# A nanobody against the phosphocarrier protein HPr

An exposed isoleucine, flanked by a second isoleucine and a methionine, marked the site on the target, the phosphocarrier protein HPr from Bacillales. All structures and outcomes here came from comparing computer predictions of the complex, and none was measured.

Target sequence: MVEKIYTITSGSGLHTRPSTLLVNTITSFTSEVFIEYKNKQINLKSIIGVMSLGIPEGAKVKVTAEGYDSVQVIESIDMVMQQEGLGVW

Starting nanobody: QVQLVESGGGLVQAGDSLTLSCAASGRSISDYHLGWFRQHPGKEREFVASIERSDGPPYYADSVKGRFTISRDDVKNMVYLQMNSLKPEDTAVYYCAAEKLEILGDLLFPLIYWGQGTQVTVSS

The two are predicted to dock like this:
């Protein structure tokens, strides 16, 4: 199990486009992947799920990956967060 | 390809109730994660409610919890949003959404299909 905390820097938070980018980056990994905001945890493989959290700019979110490829999941999230300006850590 | 058409919007007064309907065609909604979103003037589209393809519980944005109820009728291929105790802050275009994992070139992608929206206006 690997977990990491990000601060969201996307100007509209995790709205439709950032949520789609984030989810698409990790959907094909075999690990179970979750995102948590304000003590609500949602499957990070669902765009509707991520949007349901209402994550604004400046929010702290925790991503948890559990499975064989969990390290690769977190590395891929780091890359998309940086490349797309979605978050920092 | 599922197609979604919302209806039931209109002008109402604060405290009123309204039911939105979303008619799906092209595919059965039984395999879809379903939701309602809304867009206030000049804002990004925001989450209102969702209901999973299984018998799991529905989820609601904090701003509508206790006032709105999402439901699905897989036989009629319909999604509903019952809106009670409406407030002027609920004024928005409401969109129906359906999400399903699809295979594209050996990769899995969640795809969201959107309706065209229905206007809800709540006067004070």
């Amino acid at each position: 199990m690997v977990e990491k905390i990000y601060t969201i820097t996307s100007g509209s938070g995790l709205h439709t486009r950032p949520s789609t980018l984030l989810v698409n980056t990790i959907t094909s990994f075999t690990s179970e992947v979750f995102i948590e905001y304000k003590n609500k945890q949602i499957n990070l493989k669902s765009i509707i799920g991520v949007m349901s959290l209402g994550i604004p700019e400046g929010a702290k979110v925790k991503v948890t990956a559990e499975g064989y490829d969990s390290v690769q999941v977190i590395e891929s999230i780091d890359m998309v967060m940086q490349q797309e300006g979605l978050g920092v850590w | 390809q599922v197609q979604l058409v919302e209806s039931g919007g209109g002008l109402v007064q604060a405290g009123d109730s309204l039911t939105l309907s979303c008619a799906a065609s092209g595919r059965s909604i039984s395999d879809y994660h379903l939701g309602w979103f809304r867009q206030h003037p000049g804002k990004e589209r925001e989450f209102v409610a969702s209901i999973e393809r299984s018998d799991g519980p529905p989820y609601y944005a904090d701003s509508v919890k206790g006032r709105f109820t999402i439901s699905r009728d897989d036989v009629k291929n319909m999604v509903y949003l019952q809106m009670n105790s409406l407030k002027p802050e609920d004024t928005a275009v409401y969109y129906c959404a359906a999400e399903k994992l699809e295979i594209l070139g050996d990769l899995l992608f969640p795809l969201i299909y959107w309706g065209q929206g229905t206007q809800v206006t709540v006067s004070s």

Numbering is sequential along each chain and follows no antibody scheme. Target residues are labelled HPr, and all others belong to the nanobody. Each trial altered the best design so far, called the template.

## CDR3 and CDR1 around the isoleucine pair

In the starting model, His33, Phe37, Glu99 and Ile112 surrounded HPr Ile48. Glu99, in CDR3, lay against HPr Ser46, Ile47 and Ile48, and hydrogen bonded to the serine and to the backbone of both isoleucines.

Applied to the starting design, E99Y was predicted to disfavor binding strongly. The variant could not be placed reliably on HPr. A bulky, neutral ring probably could not replace a carboxylate, which is well suited to accepting hydrogen bonds from backbone amides.

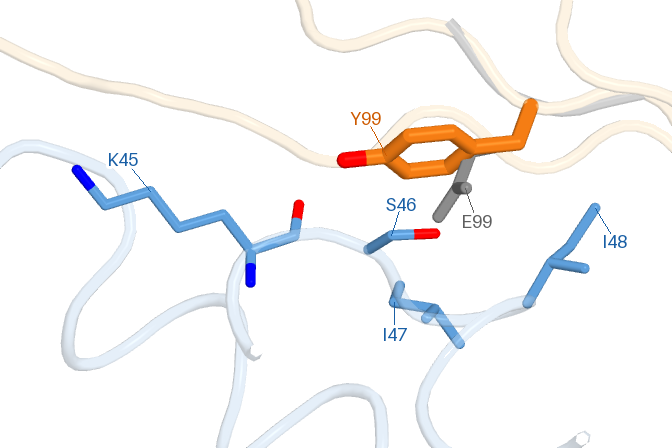
E99Y overlaid on the template's pose, with the old side chain gray, the new one orange and HPr Lys45, Ser46, Ile47 and Ile48 blue. Throughout, dashed lines are the polar contacts of just the one model drawn; the text counts only contacts that most of the models share.

In comparison to the template, the nanobody carrying K100R showed a gain in predicted affinity, and it became the template. Neither side chain at this CDR3 position touched HPr consistently. Leu111 settled against HPr Asn24, while Pro110 left HPr Val23 and Thr27 and the Leu108 backbone lost its hydrogen bond to HPr Ser28. These contacts did not explain the gain.

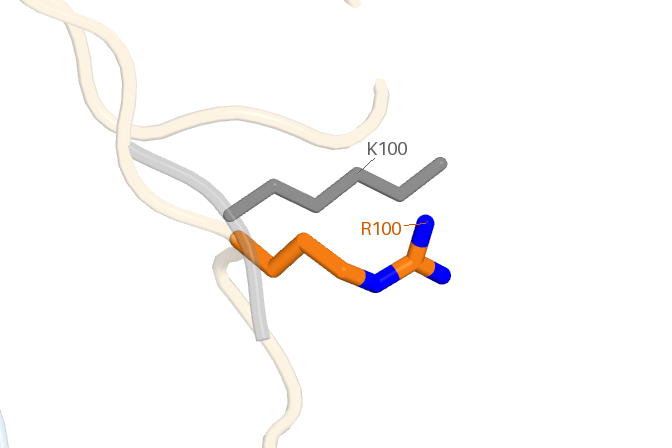
K100R, with no HPr residue near enough to draw.

Following L34T, the nanobody was expected to bind less tightly, and the change was dropped. Leu34, in CDR1, had only grazed HPr Ile48, and threonine made no lasting contact. The nanobody shifted, gaining contacts with HPr Met51 and Thr27 but losing others with HPr His15 and Asn24. This position usually faces a nanobody's core, so the effect may have come through the fold.

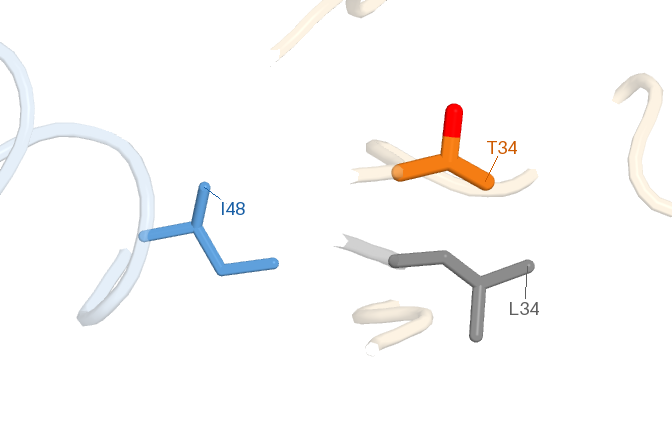
L34T beside HPr Ile48.

With P110A introduced, the computed affinity rose, and the change joined K100R in the template. The CDR3 proline had no longer been in steady contact, whereas alanine rested on HPr Ile47 and formed a backbone hydrogen bond to HPr Asn24, which Leu111 released. Phe47 reached HPr Met51, and Leu108 regained its bond to HPr Ser28. A small residue without proline's ring plausibly let the loop sit closer.

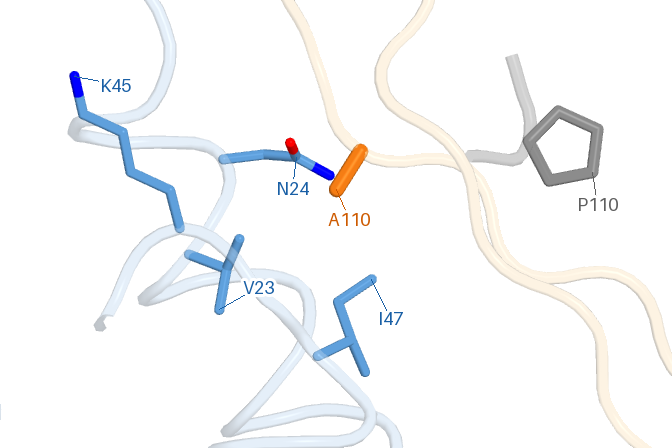
P110A with HPr Val23, Asn24, Lys45 and Ile47, the earlier nanobody overlaid on the new pose.

## Around HPr Ser46 and Ser28

The predicted consequence of combining H33Q, G35L and L108N was a large loss of binding, and the template stood. His33 had hydrogen bonded to HPr Ser46 and leaned on HPr Ile48, which Gly35 just brushed. Leu108 had touched HPr Thr27 alongside its backbone bond. No dependable pose emerged, and this trial could not separate the three changes.

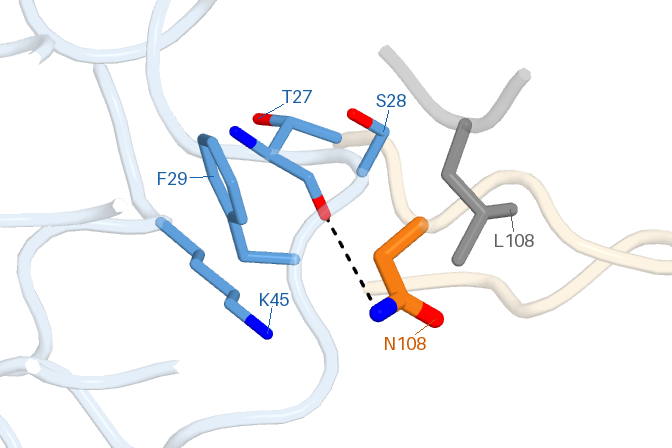
L108N with HPr Thr27, Ser28, Phe29 and Lys45.

Applied to the template, E99S strongly disfavored binding in the model. Serine kept contact with HPr Ile48 but made none of the glutamate's hydrogen bonds, presumably being too short. His33 also lost its hold on HPr Ser46 and Ile48, and new CDR3 contacts with HPr Thr27 did not compensate.

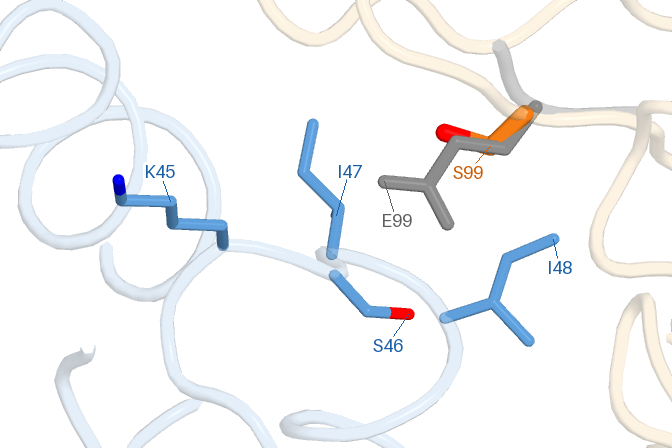
E99S with HPr Lys45, Ser46, Ile47 and Ile48.

Compared with the template, the nanobody carrying H33D showed a large loss of predicted affinity. Aspartate lacked the histidine's hydrogen bond to HPr Ser46 and scarcely reached HPr Ile48. Farther off, the bond from Leu108 to HPr Ser28 disappeared, so the cost may not have been purely local.

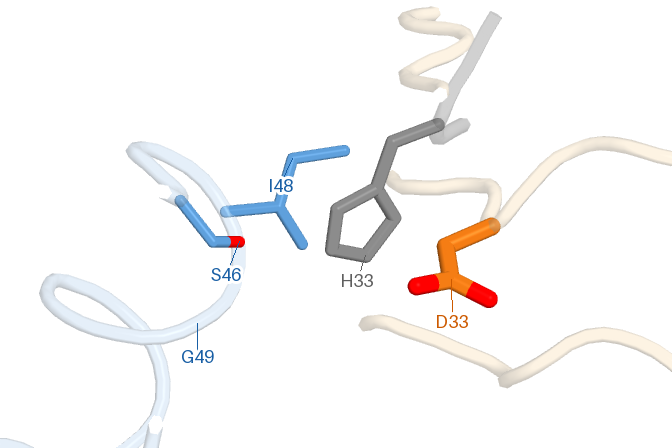
H33D with HPr Ser46, Ile48 and Gly49.

Following E99D, the nanobody was predicted to bind less tightly, though the loss was smaller than with serine. Aspartate still bonded to HPr Ser46 and the backbone of HPr Ile47, but missed the backbone of HPr Ile48. His33 lost its hydrogen bond, and that of Leu108 moved to HPr Thr27. The charge apparently suited the site, but the side chain was one carbon short.

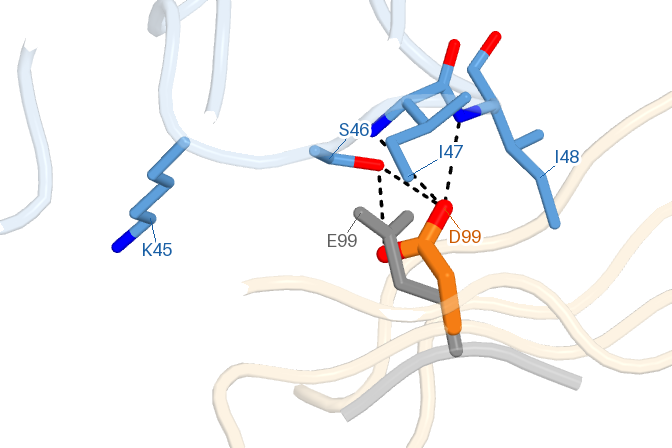
E99D with HPr Lys45, Ser46, Ile47 and Ile48.

With L107Y introduced, the modelled affinity held about steady, and the template kept its leucine. Both side chains merely skimmed HPr Ser28, suggesting that this CDR3 position lay at the rim with room to spare.

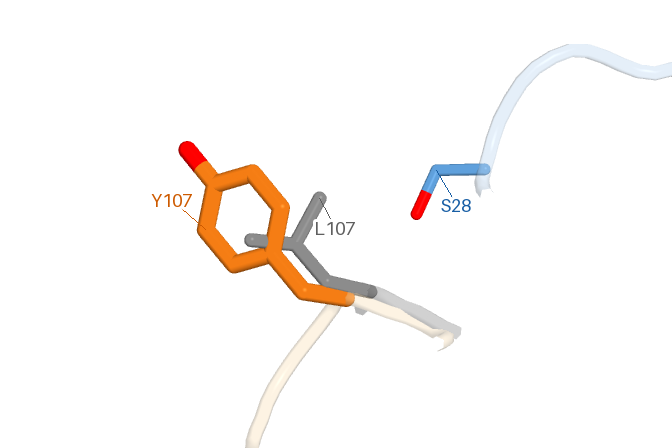
L107Y beside HPr Ser28.

For E99P, the computed consequence was a large loss of binding, with no trustworthy pose. Proline has no side-chain group to take over the glutamate's hydrogen bonds, and its ring may also have distorted the base of CDR3.

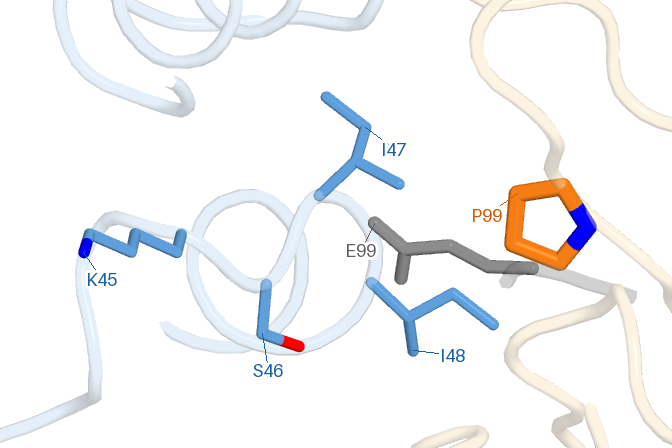
E99P with HPr Lys45, Ser46, Ile47 and Ile48.

Applied to the template, H33L was predicted to weaken binding greatly. Leucine still lay against HPr Ile48 but could not hydrogen bond to HPr Ser46. The nanobody moved, picking up contacts with HPr Thr16 and Lys40, while Glu44 left HPr His15, Glu99 stopped pressing on HPr Ile47 and Leu108 lost its backbone bond. Hydrophobic contact alone seemed a poor substitute for histidine here.

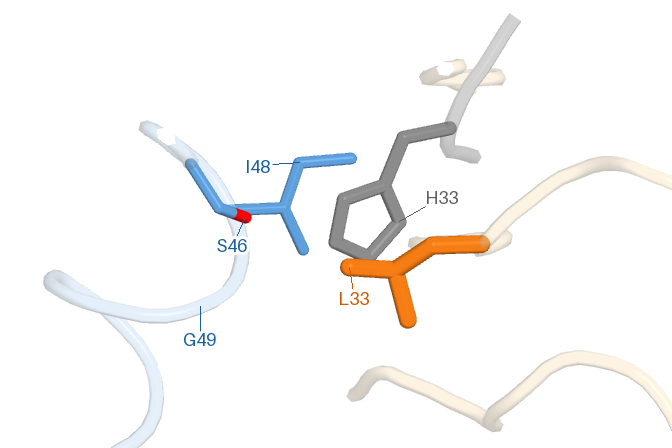
H33L with HPr Ser46, Ile48 and Gly49.

## HPr Asn24 and the hydrophobic patch

In comparison to the template, the nanobody carrying F109Y showed essentially no change in predicted affinity, and it was not adopted. Phe109, in CDR3, had rested on HPr Asn24, whereas tyrosine lightly touched HPr Asn24 and Thr27. The added hydroxyl found no hydrogen-bond partner on the target.

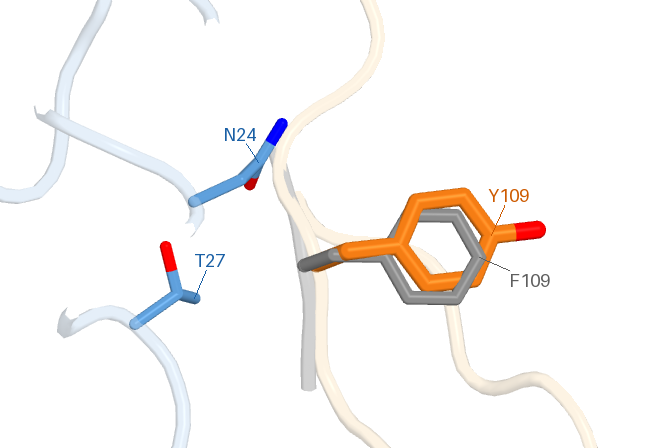
F109Y with HPr Asn24 and Thr27.

Following A110E, the nanobody was expected to bind less tightly. Glutamate lost both the alanine's backbone bond to HPr Asn24 and its contact with HPr Ile47, and Leu111 met those residues instead. Phe47 left HPr Met51, and Leu108 lost its bond to HPr Ser28. A long, charged side chain probably fitted poorly against the hydrophobic isoleucine.

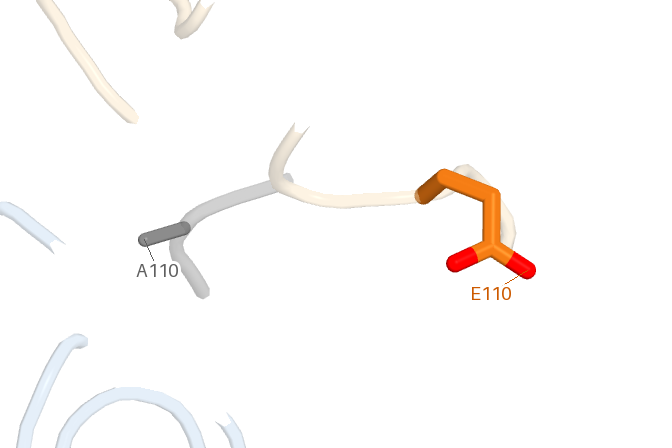
A110E, the earlier nanobody overlaid on the new pose, with no HPr residue near enough to draw.

With G35L introduced alone, the computed affinity fell sharply, and the complex could not be modelled with confidence. Gly35, in CDR1, had been just within reach of HPr Ile48, so leucine likely filled space that the isoleucine needed. This change could by itself have accounted for the loss in the earlier triple.

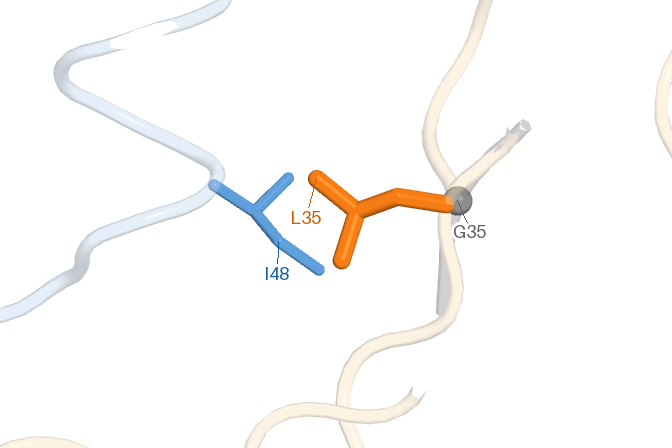
G35L overlaid on the template's pose beside HPr Ile48.

Together, L107Q, L108Y and I112K brought a large predicted loss of binding, and no reliable pose was found. In the template, Leu107 and Leu108 lay by HPr Ser28, and Ile112 covered HPr Ile47 and Ile48. A lysine charge on that nonpolar pair was a plausible cause, but it was never tested alone.

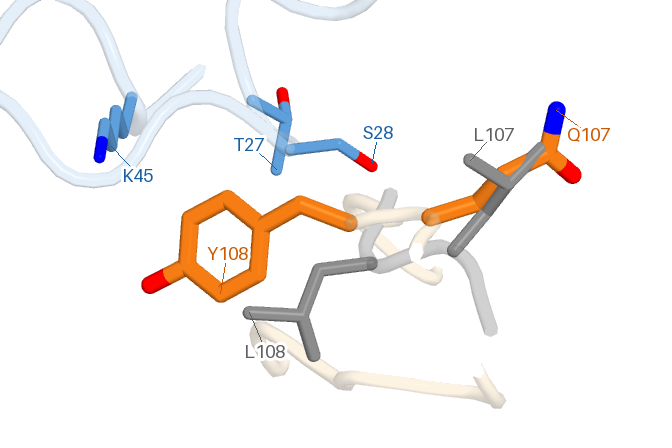
L108Y and L107Q overlaid on the template's pose with HPr Thr27, Ser28 and Lys45.

Applied together to the template, S28T, H33D and F109L were predicted to favor binding, and all three were kept. Position 28 of the nanobody, in CDR1, made no consistent contact as serine or threonine. Leu109 rested on HPr Asn24 as phenylalanine had, while Asp33 again lacked the bond to HPr Ser46 and only grazed HPr Ile48. The contacts did not explain the gain, and no single change could be credited. Because H33D alone had fared far worse on the same template, its effect evidently depended on one or both companions.

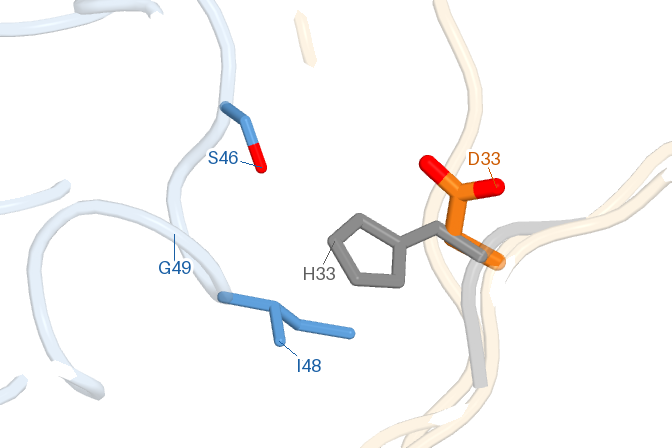
H33D with HPr Ser46, Ile48 and Gly49.

## The whole interface

The best design carried S28T, H33D, K100R, F109L and P110A. Its interface was modelled with confidence, and it was predicted to bind far better than the starting nanobody.

Final sequence: QVQLVESGGGLVQAGDSLTLSCAASGRTISDYDLGWFRQHPGKEREFVASIERSDGPPYYADSVKGRFTISRDDVKNMVYLQMNSLKPEDTAVYYCAAERLEILGDLLLALIYWGQGTQVTVSS

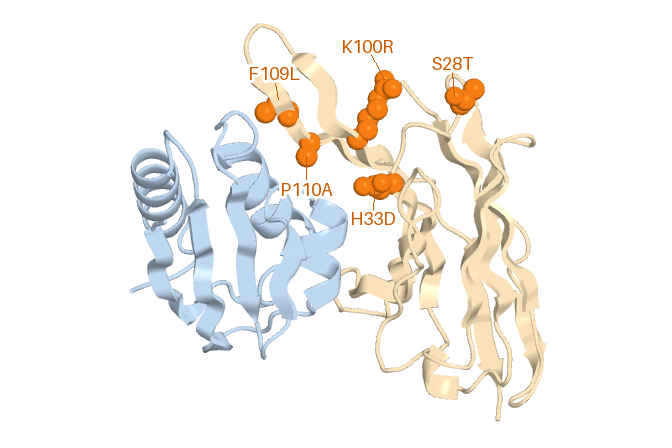
The final complex, with HPr pale blue, the nanobody pale orange and the side chains that differ from the start as orange spheres.

Above all, the predictions favored glutamate at position 99, with a carboxylate that reached the backbone of both HPr Ile47 and Ile48. Aspartate was worse, and serine, proline and tyrosine were far worse. Nonpolar groups surrounded this anchor: Phe37 on HPr Ile48 and Met51, Phe47 on HPr Met51 and Ser52, and Ile112 on HPr Ile47, although none of these was varied alone. The models preferred small residues at positions 35 and 110, and disfavored leucine at the former and proline or glutamate at the latter.

Along the rim, the backbones of Leu108 and Ala110 bonded to HPr Ser28 and Asn24 respectively, while positions 107 and 109 tolerated other large, uncharged side chains. Arginine was preferred to lysine at position 100 despite making no steady contact. At position 33, the predictions argued against replacing histidine with leucine or aspartate on its own, and favored aspartate only in the company of Thr28 and Leu109.